Recognition of a Nematocida PPPDE domain-containing protein by an antibody Fv

The binder covered a largely hydrophobic surface of its target, a PPPDE domain-containing protein from Nematocida. Helical stretches from near the two ends of the target sequence lay together there, exposing methionine, alanine and phenylalanine side chains, with loops and a few acidic residues around the rim. All structures and binding effects described here were computed, and experiments would be needed to confirm them.

Target sequence, possibly a single domain of the protein: MASVQLWVYNIGNDAALEMIRAALGVKIEGIWHTSLYVYEKEYYFMSGIRKDLPGTSPFGAPVKKIDLGDTEVTEKEFAEYLEVINDLYTEGTYHIIRHNCNHFTNEISLRLVNKQVPAYIMDVAKLFEDTPFEVFLSGITPGIQ

Starting Fv: VH: EVKLEESGGGLVQPGGSMKLSCAASGFSSLLPQVDWVRQSPEKGLEWVAEIFIFLGFQAIHYAESVKGRFTVSRDDSKSSVYLQMNSLRAEDTGIYYCSGLFARYWGQGTLVTVSA VL: QVVLTQSPGIMSASPGEKVTITCSASSSVKFMYWFQQKPGTSPKLWIYSASKLASGVPARFRGSGSGTSYSLTISRMEAEDAATYYCQQLGSYPYTFGGGTKLEIK

In silico complex, binder last:
């Protein structure tokens, strides 16, 4: 049994949130990136599937850590699973709206503990669908600003 | 409420230069997305350029007819966006508008006349 | 670059008539905006994302279409609707405009 946590990072800023409110009429609290902490490692999707020492990703400190419960999946079984899905989560498949870090986190959360990433995290990217934000955002490579 | 105001238009000779300003008020200290759009009787509305800043990323794009001659810049301390126009041609004549937040706000326009 | 062709270039309509203005794109686009402009004024965003009405736009206006074919419809023409209407695609740079349709009241 291994403990699984969702780590939540806020990549938004006041200017971005104000622009969303002004342009789309929606008030949101943040723009979120997530990772999973399990097996003493932090797993996330950025230029492919990443497995790093906890707290070493370029997103700073998480604003929230959510306990998702325990998994009976072993680290070896999880590594084998990541190899199976590896072609779904590459630099070439990344899409900031439709196939982003939170989609990966949601998939592995379902696999390990049968729980979804909270809707308020997943729903932010949906705000940009069918807006000119989609054109701008679809051209961006994820990274540190 | 957000308000945009263009300035800097006037008469200029072919080959000359001119700098237009778009001053914003009513939006925080940043003007995150601005288009320049021009209008003439011959061509109607013509998109000229965009500057878009979001989540620390910036993109600037130009219409092919102005690429290499026009430059968009911004000064956040003045809440202003600029259009530097060089090597002006008669076909650049028109009313120049700035438009913000995906065309939700427009200035009144400033007239640019390129004539010998 | 995507070329937008508006049709008709000029039309007249009597009060109460249904009006349809079309915008045809040279290639498929995801986002179409419509603008209303009256003489001596700046353009106003009228319809965005093909079908959504901008703030303050009367309900008699409707936008529709996808791909290469878009339209703006007025269910019942009113005198205040006389203006020039422009389409603009925002699916790819450059964000081109159509040539405009001048709508006059009879």
């Amino acid at each position: 049994m291994a403990s699984v946590q969702l780590w939540v990072y806020n990549i938004g800023n006041d200017a971005a949130l104000e622009m969303i409110r002004a342009a789309l009429g929606v008030k949101i609290e943040g723009i979120w990136h997530t990772s999973l902490y399990v097996y003493e490692k932090e797993y996330y999707f950025m230029s492919g599937i990443r497995k790093d020492l906890p707290g070493t990703s370029p997103f700073g400190a998480p604003v929230k850590k959510i306990d998702l419960g325990d998994t009976e999946v072993t680290e070896k079984e999880f590594a084998e699973y990541l190899e199976v899905i590896n072609d779904l989560y590459t630099e070439g498949t990344y899409h900031i709206i439709r196939h982003n870090c939170n989609h990966f986190t949601n998939e592995i959360s379902l696999r390990l503990v049968n729980k979804q990433v909270p809707a308020y995290i997943m729903d932010v990217a949906k705000l940009f669908e069918d807006t000119p934000f989609e054109v701008f955002l679809s051209g961006i490579t994820p990274g540190i600003q | 409420e957000v308000k945009l105001e263009e300035s800097g238009g006037g008469l200029v000779q072919p080959g000359g230069s001119m700098k237009l300003s778009c001053a914003a008020s009513g939006f925080s200290s940043l003007l995150p997305q601005v288009d320049w759009v021009r209008q003439s009787p011959e061509k109607g509305l013509e998109w000229v350029a965009e500057i878009f800043i979001f989540l620390g990323f910036q993109a600037i794009h130009y219409a092919e007819s102005v690429k290499g001659r026009f430059t968009v810049s911004r000064d956040d301390s003045k809440s202003s966006v600029y259009l530097q126009m060089n090597s002006l041609r008669a076909e650049d004549t028109g009313i120049y508008y700035c438009s913000g937040l995906f065309a939700r706000y427009w200035g009144q326009g400033t007239l640019v006349t390129v004539s010998a | 670059q995507v070329v937008l062709t508006q049709s008709p270039g000029i039309m007249s309509a009597s009060p109460g008539e249904k009006v349809t203005i079309t915008c045809s794109a040279s290639s498929s686009v995801k986002f179409m905006y419509w603008f209303q402009q009256k003489p001596g004024t700046s353009p106003k965003l009228w319809i965005y994302s093909a079908s959504k009405l901008a703030s303050g736009v009367p309900a008699r206006f409707r936008g529709s279409g996808s791909g290469t074919s878009y339209s703006l419809t007025i269910s019942r023409m009113e005198a205040e609707d006389a203006a020039t209407y422009y389409c603009q695609q925002l699916g790819s740079y450059p964000y081109t405009f159509g040539g405009g349709t001048k709508l006059e009241i009879k």

Residues are numbered sequentially along each chain, without an antibody numbering scheme. Binder residues carry the prefix VH or VL, and residues without a prefix belong to the target.

In the starting model, CDR-H2 lay across Ala16, Met19, Ile20, Phe133, Phe136 and their neighbours. CDR-H1 met the helix bearing Met19, CDR-H3 reached Ala23, Pro132 and Phe133, and VL covered the stretch from Asp130 to Val135. Each variant was made from, and compared with, the best design so far, called the reference.

1. The substitution VL S49T, in CDR-L2, was predicted to be harmless. VL Ser49 had formed a hydrogen bond to the backbone of Asp130, whereas threonine only grazed that residue. Threonine retains a hydroxyl, but its extra methyl group may have changed how the side chain sat. The hydrogen bond apparently contributed little, and with nothing gained the starting design remained the reference.

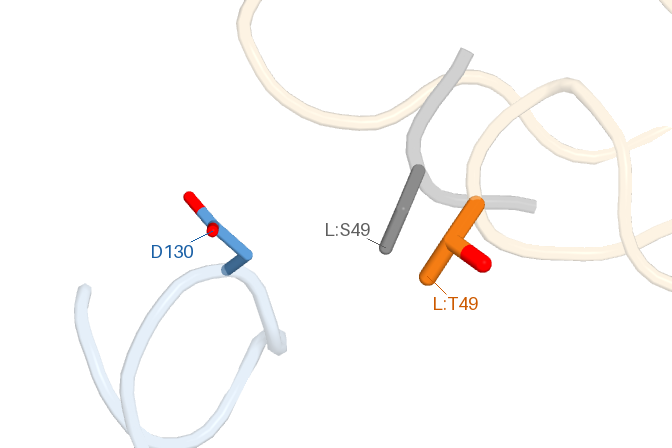
VL S49T beside Asp130, with the old side chain in gray, the new one in orange and the target's residues in blue. Only one of the repeated predictions is pictured each time, with dashes for its possible hydrogen bonds; some don't hold up in repeat predictions, and the text doesn't count them.

2. With VH F54Q, in CDR-H2, predicted binding was far weaker. VH Phe54 had nestled among Ala16, Met19, Ile20, Phe128, Phe133, Phe136 and Leu137, bridging both helical stretches. The glutamine variant gave no reliable bound structure, so its contacts could not be read. A polar amide probably made a poor replacement for a broad ring in such oily surroundings, and the substitution was dropped.

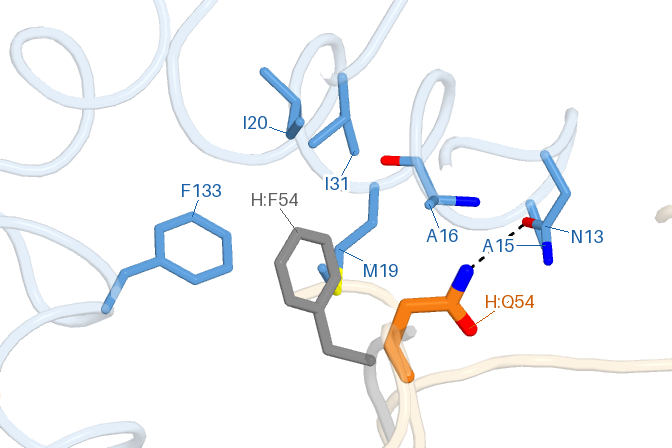
VH F54Q with target residues including Ala16, Met19, Ile20 and Phe133.

3. VH R104S, in CDR-H3, left predicted binding about the same. The arginine had hydrogen-bonded to the backbone of Ala23, while the much shorter serine made no lasting contact with the target. Elsewhere, VH Ser29 came to rest against Ala15. Either the hydrogen bond was worth little or the new contact offset its loss. The reference was unchanged.

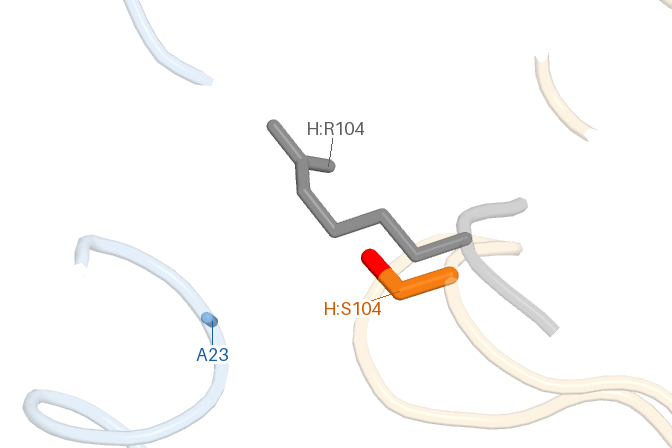
VH R104S beside Ala23 of the target.

4. The VH F54I variant came out far behind in the prediction. The contacts of VH Phe54 with the hydrophobic cluster gave way to a complex that could not be modelled with confidence. Since isoleucine is itself nonpolar, the polarity of glutamine was unlikely to be the whole explanation at this position. Both replacements lacked the size and flat face of an aromatic ring, which the site seemed to require. Phenylalanine stayed.

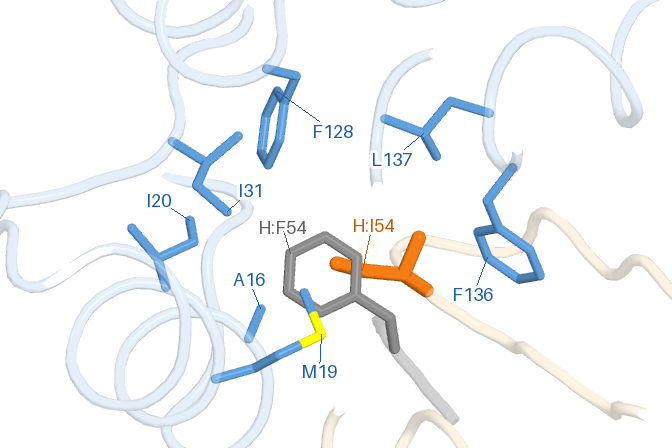
VH F54I with target residues including Met19, Ile20, Phe128, Phe136 and Leu137.

5. VH P32M in CDR-H1 and VH F52V in CDR-H2 were together predicted to be harmless. VH Pro32 had rested on Met19, but methionine found no steady partner. VH Val52 kept the contacts of the former phenylalanine with Phe133 and Phe136, though it no longer reached Met19. Elsewhere, VH Phe27 lost Glu18 and VH Phe54 lost Met19, while VH Ser28 gained Ala16, VH Leu30 gained Gly12 and VH Leu31 gained Phe133. Gains and losses may have cancelled, and the separate effects of the substitutions were unknown. Neither was kept.

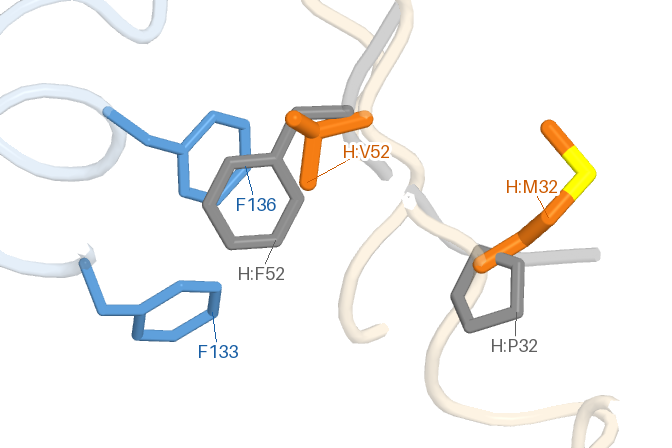
VH F52V and VH P32M with Phe133 and Phe136, the old binder being laid onto the new pose.

6. The pair VH F57R in CDR-H2 and VL F31A in CDR-L1 was predicted to improve binding. VH Phe57 had leaned on Ile140. Arginine kept that contact, lay against Gln145, and formed hydrogen bonds to Gln145 and the backbone of Thr141. VL Phe31 had covered Asp130, Thr131, Glu134 and Val135, whereas alanine only brushed Asp130. The benefit could have come from the new hydrogen bonds or from withdrawing a bulky ring from a partly acidic rim, and this variant alone could not distinguish the two. It became the reference, carrying both substitutions.

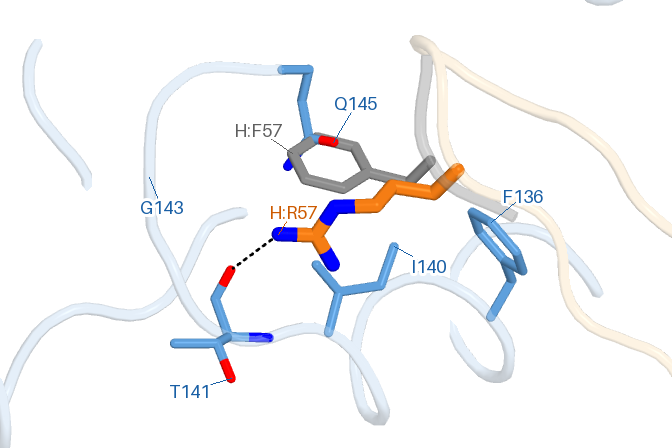
VH F57R with target residues including Ile140, Thr141 and Gln145.

7. VH F54I, made in the new reference, was predicted to impair binding severely. Once again, exchanging the ring that sat among the target's nonpolar side chains left no dependable model of the complex. The substitutions at VH 57 and VL 31 had evidently not relieved the dependence on VH Phe54, which was retained.

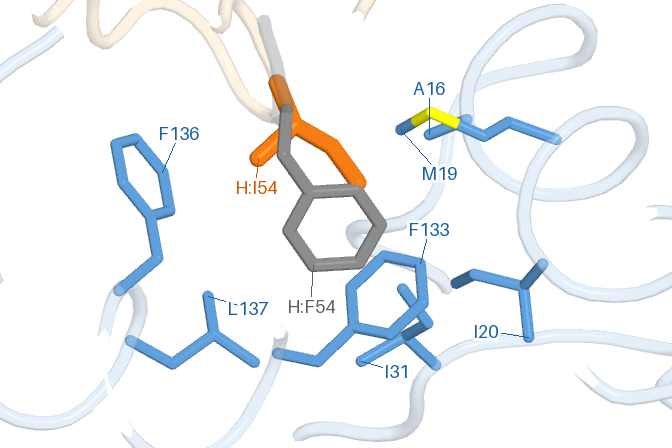
VH F54I with target residues including Ala16, Met19, Phe133 and Phe136.

8. A variant combining VH I53P and VH L55I was expected to be a much weaker binder. In the reference, VH Ile53 had only skimmed Met19, and VH Leu55 had lain against Ala16 and Ile31. The variant could not be placed reliably on the target. Proline restricts the backbone and isoleucine branches close to it, so either might have distorted CDR-H2 immediately beside VH Phe54. The loss could not be assigned to one of them, and both were discarded.

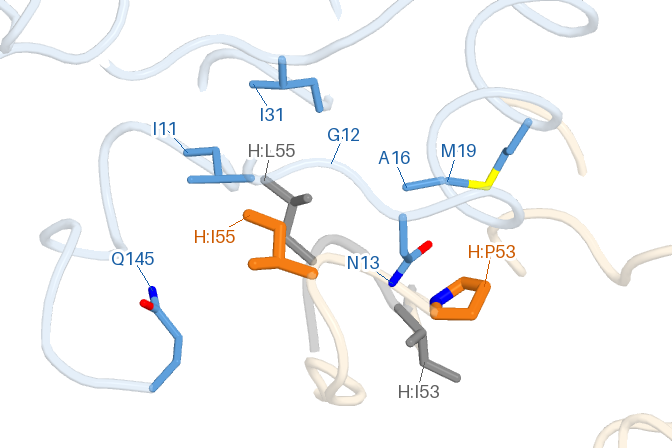
VH L55I and VH I53P with target residues including Ala16, Met19 and Ile31.

9. For VH Q58S, in CDR-H2, the prediction was essentially level with the reference. Glutamine had made no persistent contact, and serine came only marginally close to Phe136 and Ile140. VH Gln33 settled against Met19, while VH Arg57 stopped packing against Gln145. These small exchanges suggested a peripheral position that tolerated either polar residue. The substitution was not carried forward.

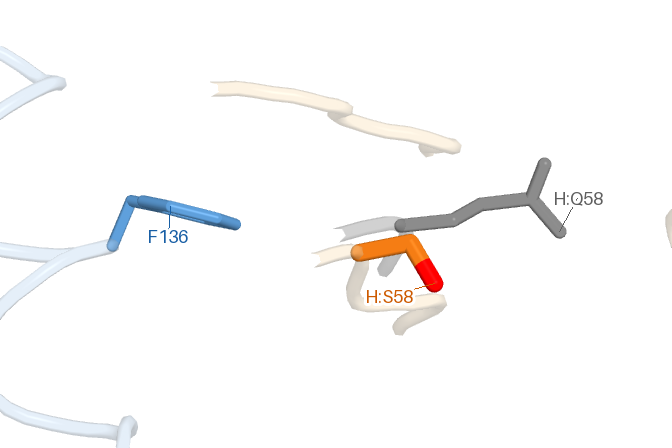
VH Q58S near Phe136 of the target.

10. VH Q33M, in CDR-H1, was predicted to be harmful. Glutamine had scarcely reached Met19, whereas methionine packed against it, a pairing of nonpolar side chains that would ordinarily look attractive. At the same time, VH Arg57 lost its packing against Gln145. That loss had also occurred in variant 9 without a penalty, so the contacts did not explain the result. Glutamine was kept.

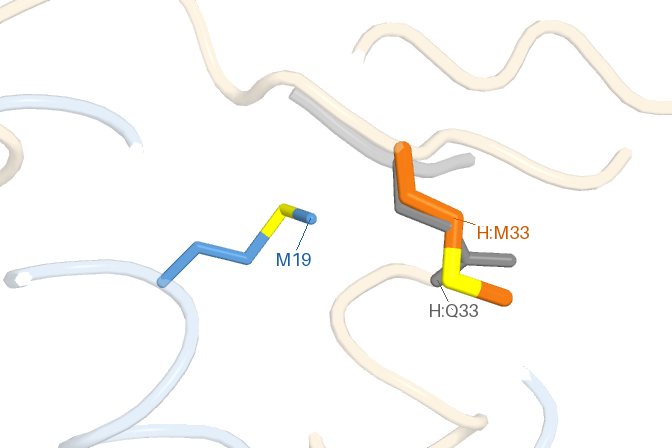
VH Q33M beside Met19 of the target.

11. The reversion VH R57F came out ahead in the prediction and became the reference. Arginine's hydrogen bonds to Thr141 and Gln145 disappeared, and the restored ring lay against Phe136 and Ile140. Nonpolar packing was probably worth more here than exposed hydrogen bonds, which must compete with water. The design now differed from the start only by VL F31A, which identified that substitution as the source of the gain in variant 6. Alanine presumably suited the rim around Asp130 and Glu134 better than a large hydrophobic ring, despite touching less of it.

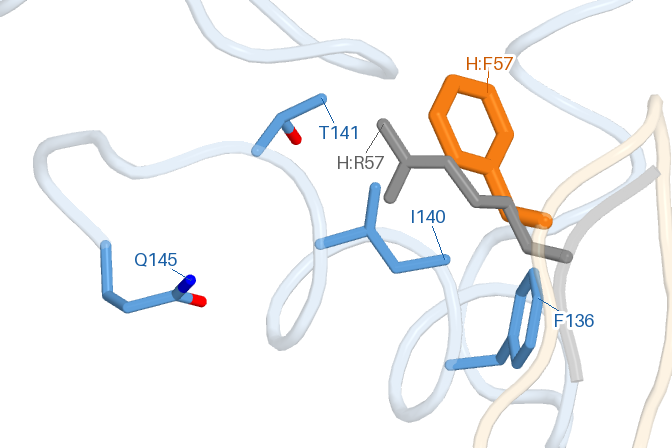
VH R57F with Phe136, Ile140, Thr141 and Gln145 of the target.

12. The framework substitution VL Y48M made no appreciable difference to predicted binding. Tyrosine had made only glancing contact with Ala23 and Leu24, and methionine held none steadily. VL Lys30 also ceased to pack against Asp130. These edge contacts seemed to carry little weight, and the reference stood.

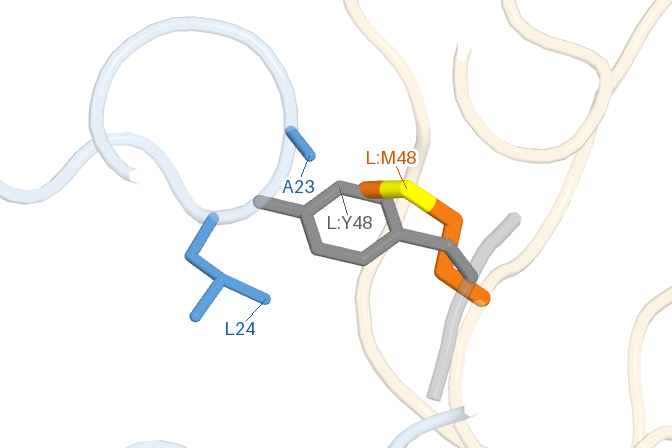
VL Y48M near Ala23 and Leu24 of the target.

13. With VH P32Y, in CDR-H1, predicted binding was stronger. Proline had rested on Met19, yet tyrosine made no steady target contact. Instead the binder shifted, bringing VH Ser28 against Ala15 and VH Leu30 against Gly12 and Asn13. VH Phe52 lost Met19, VH Phe54 lost Ala16, and the salt bridge between VL Lys30 and Glu134 opened. The benefit was probably indirect, arising from a different seating of CDR-H1. Methionine at this position had accompanied similar new contacts in variant 5 without a net gain, but alongside VH F52V and in another background, so it remained unclear whether tyrosine itself was needed. This variant became the reference.

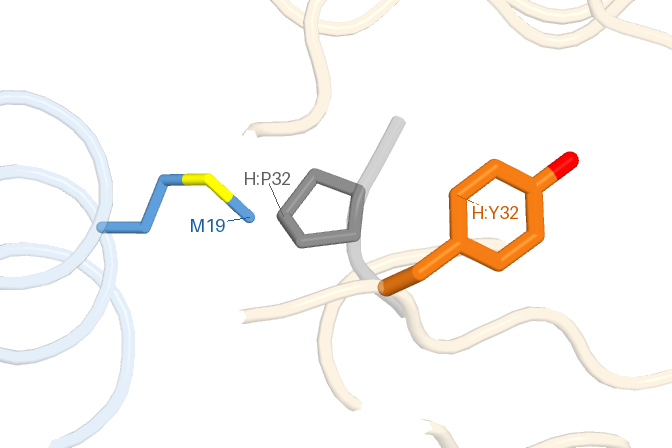
VH P32Y near Met19 of the target.

14. VH A103G, in CDR-H3, was predicted to be harmless. Neither alanine nor glycine held a contact with the target. Removing the methyl group, and so allowing the backbone more freedom, appeared to matter little at this position. The reference kept its alanine.

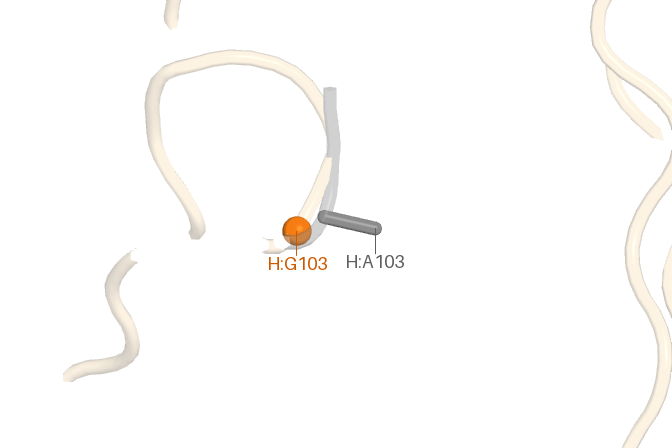
VH A103G, with no target residue close enough to be drawn.

15. VL L90I, in CDR-L3, was predicted to impair binding. Leucine and isoleucine both packed against Pro132, so the contacts alone offered no explanation. The two are equal in size, but isoleucine branches nearer the backbone and may have fitted the proline ring or the surrounding binder residues less well. Leucine was retained.

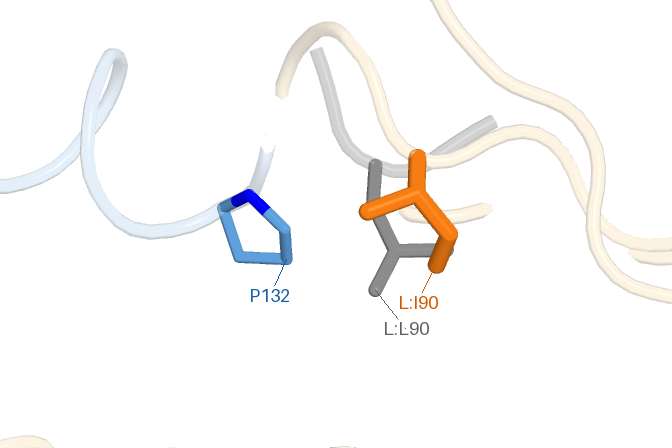
VL L90I beside Pro132 of the target.

The best design overall was variant 13, which differed from the start by VH P32Y and VL F31A. It was expected to be a far stronger binder than the starting Fv, and its interface was modelled with confidence.

Final Fv: VH: EVKLEESGGGLVQPGGSMKLSCAASGFSSLLYQVDWVRQSPEKGLEWVAEIFIFLGFQAIHYAESVKGRFTVSRDDSKSSVYLQMNSLRAEDTGIYYCSGLFARYWGQGTLVTVSA VL: QVVLTQSPGIMSASPGEKVTITCSASSSVKAMYWFQQKPGTSPKLWIYSASKLASGVPARFRGSGSGTSYSLTISRMEAEDAATYYCQQLGSYPYTFGGGTKLEIK

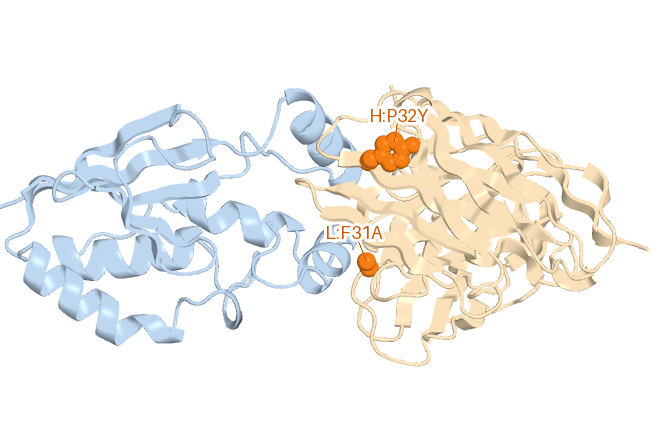
The whole final complex, with the target in pale blue, the binder in pale orange and the side chains that differ from the start as orange spheres.

For this target, the predictions favored an aromatic anchor at VH 54, where phenylalanine met Ile20, Ile31, Phe128, Phe133, Phe136 and Leu137 in the final model. Nonpolar side chains surrounded it: VH Phe52 on Phe133 and Phe136, VH Leu55 on Ile31, VH Leu31 and VH Leu101 on Met19, and VH Phe102 on Pro132 and Phe133, although most of these were not varied individually. Phenylalanine was preferred to arginine at VH 57, against Phe136 and Ile140, and leucine to isoleucine at VL 90, against Pro132. Away from this core, the predictions favored a small side chain at VL 31, beside the acidic rim, and tyrosine over proline at VH 32, with CDR-H1 lying along Gly12, Asn13 and Ala15. They placed little value on the peripheral hydrogen bonds of VL Ser49 and VH Arg104. They argued against glutamine or isoleucine at VH 54, the combination of proline at VH 53 with isoleucine at VH 55, and methionine at VH 33, where closer contact with the target came with weaker predicted binding.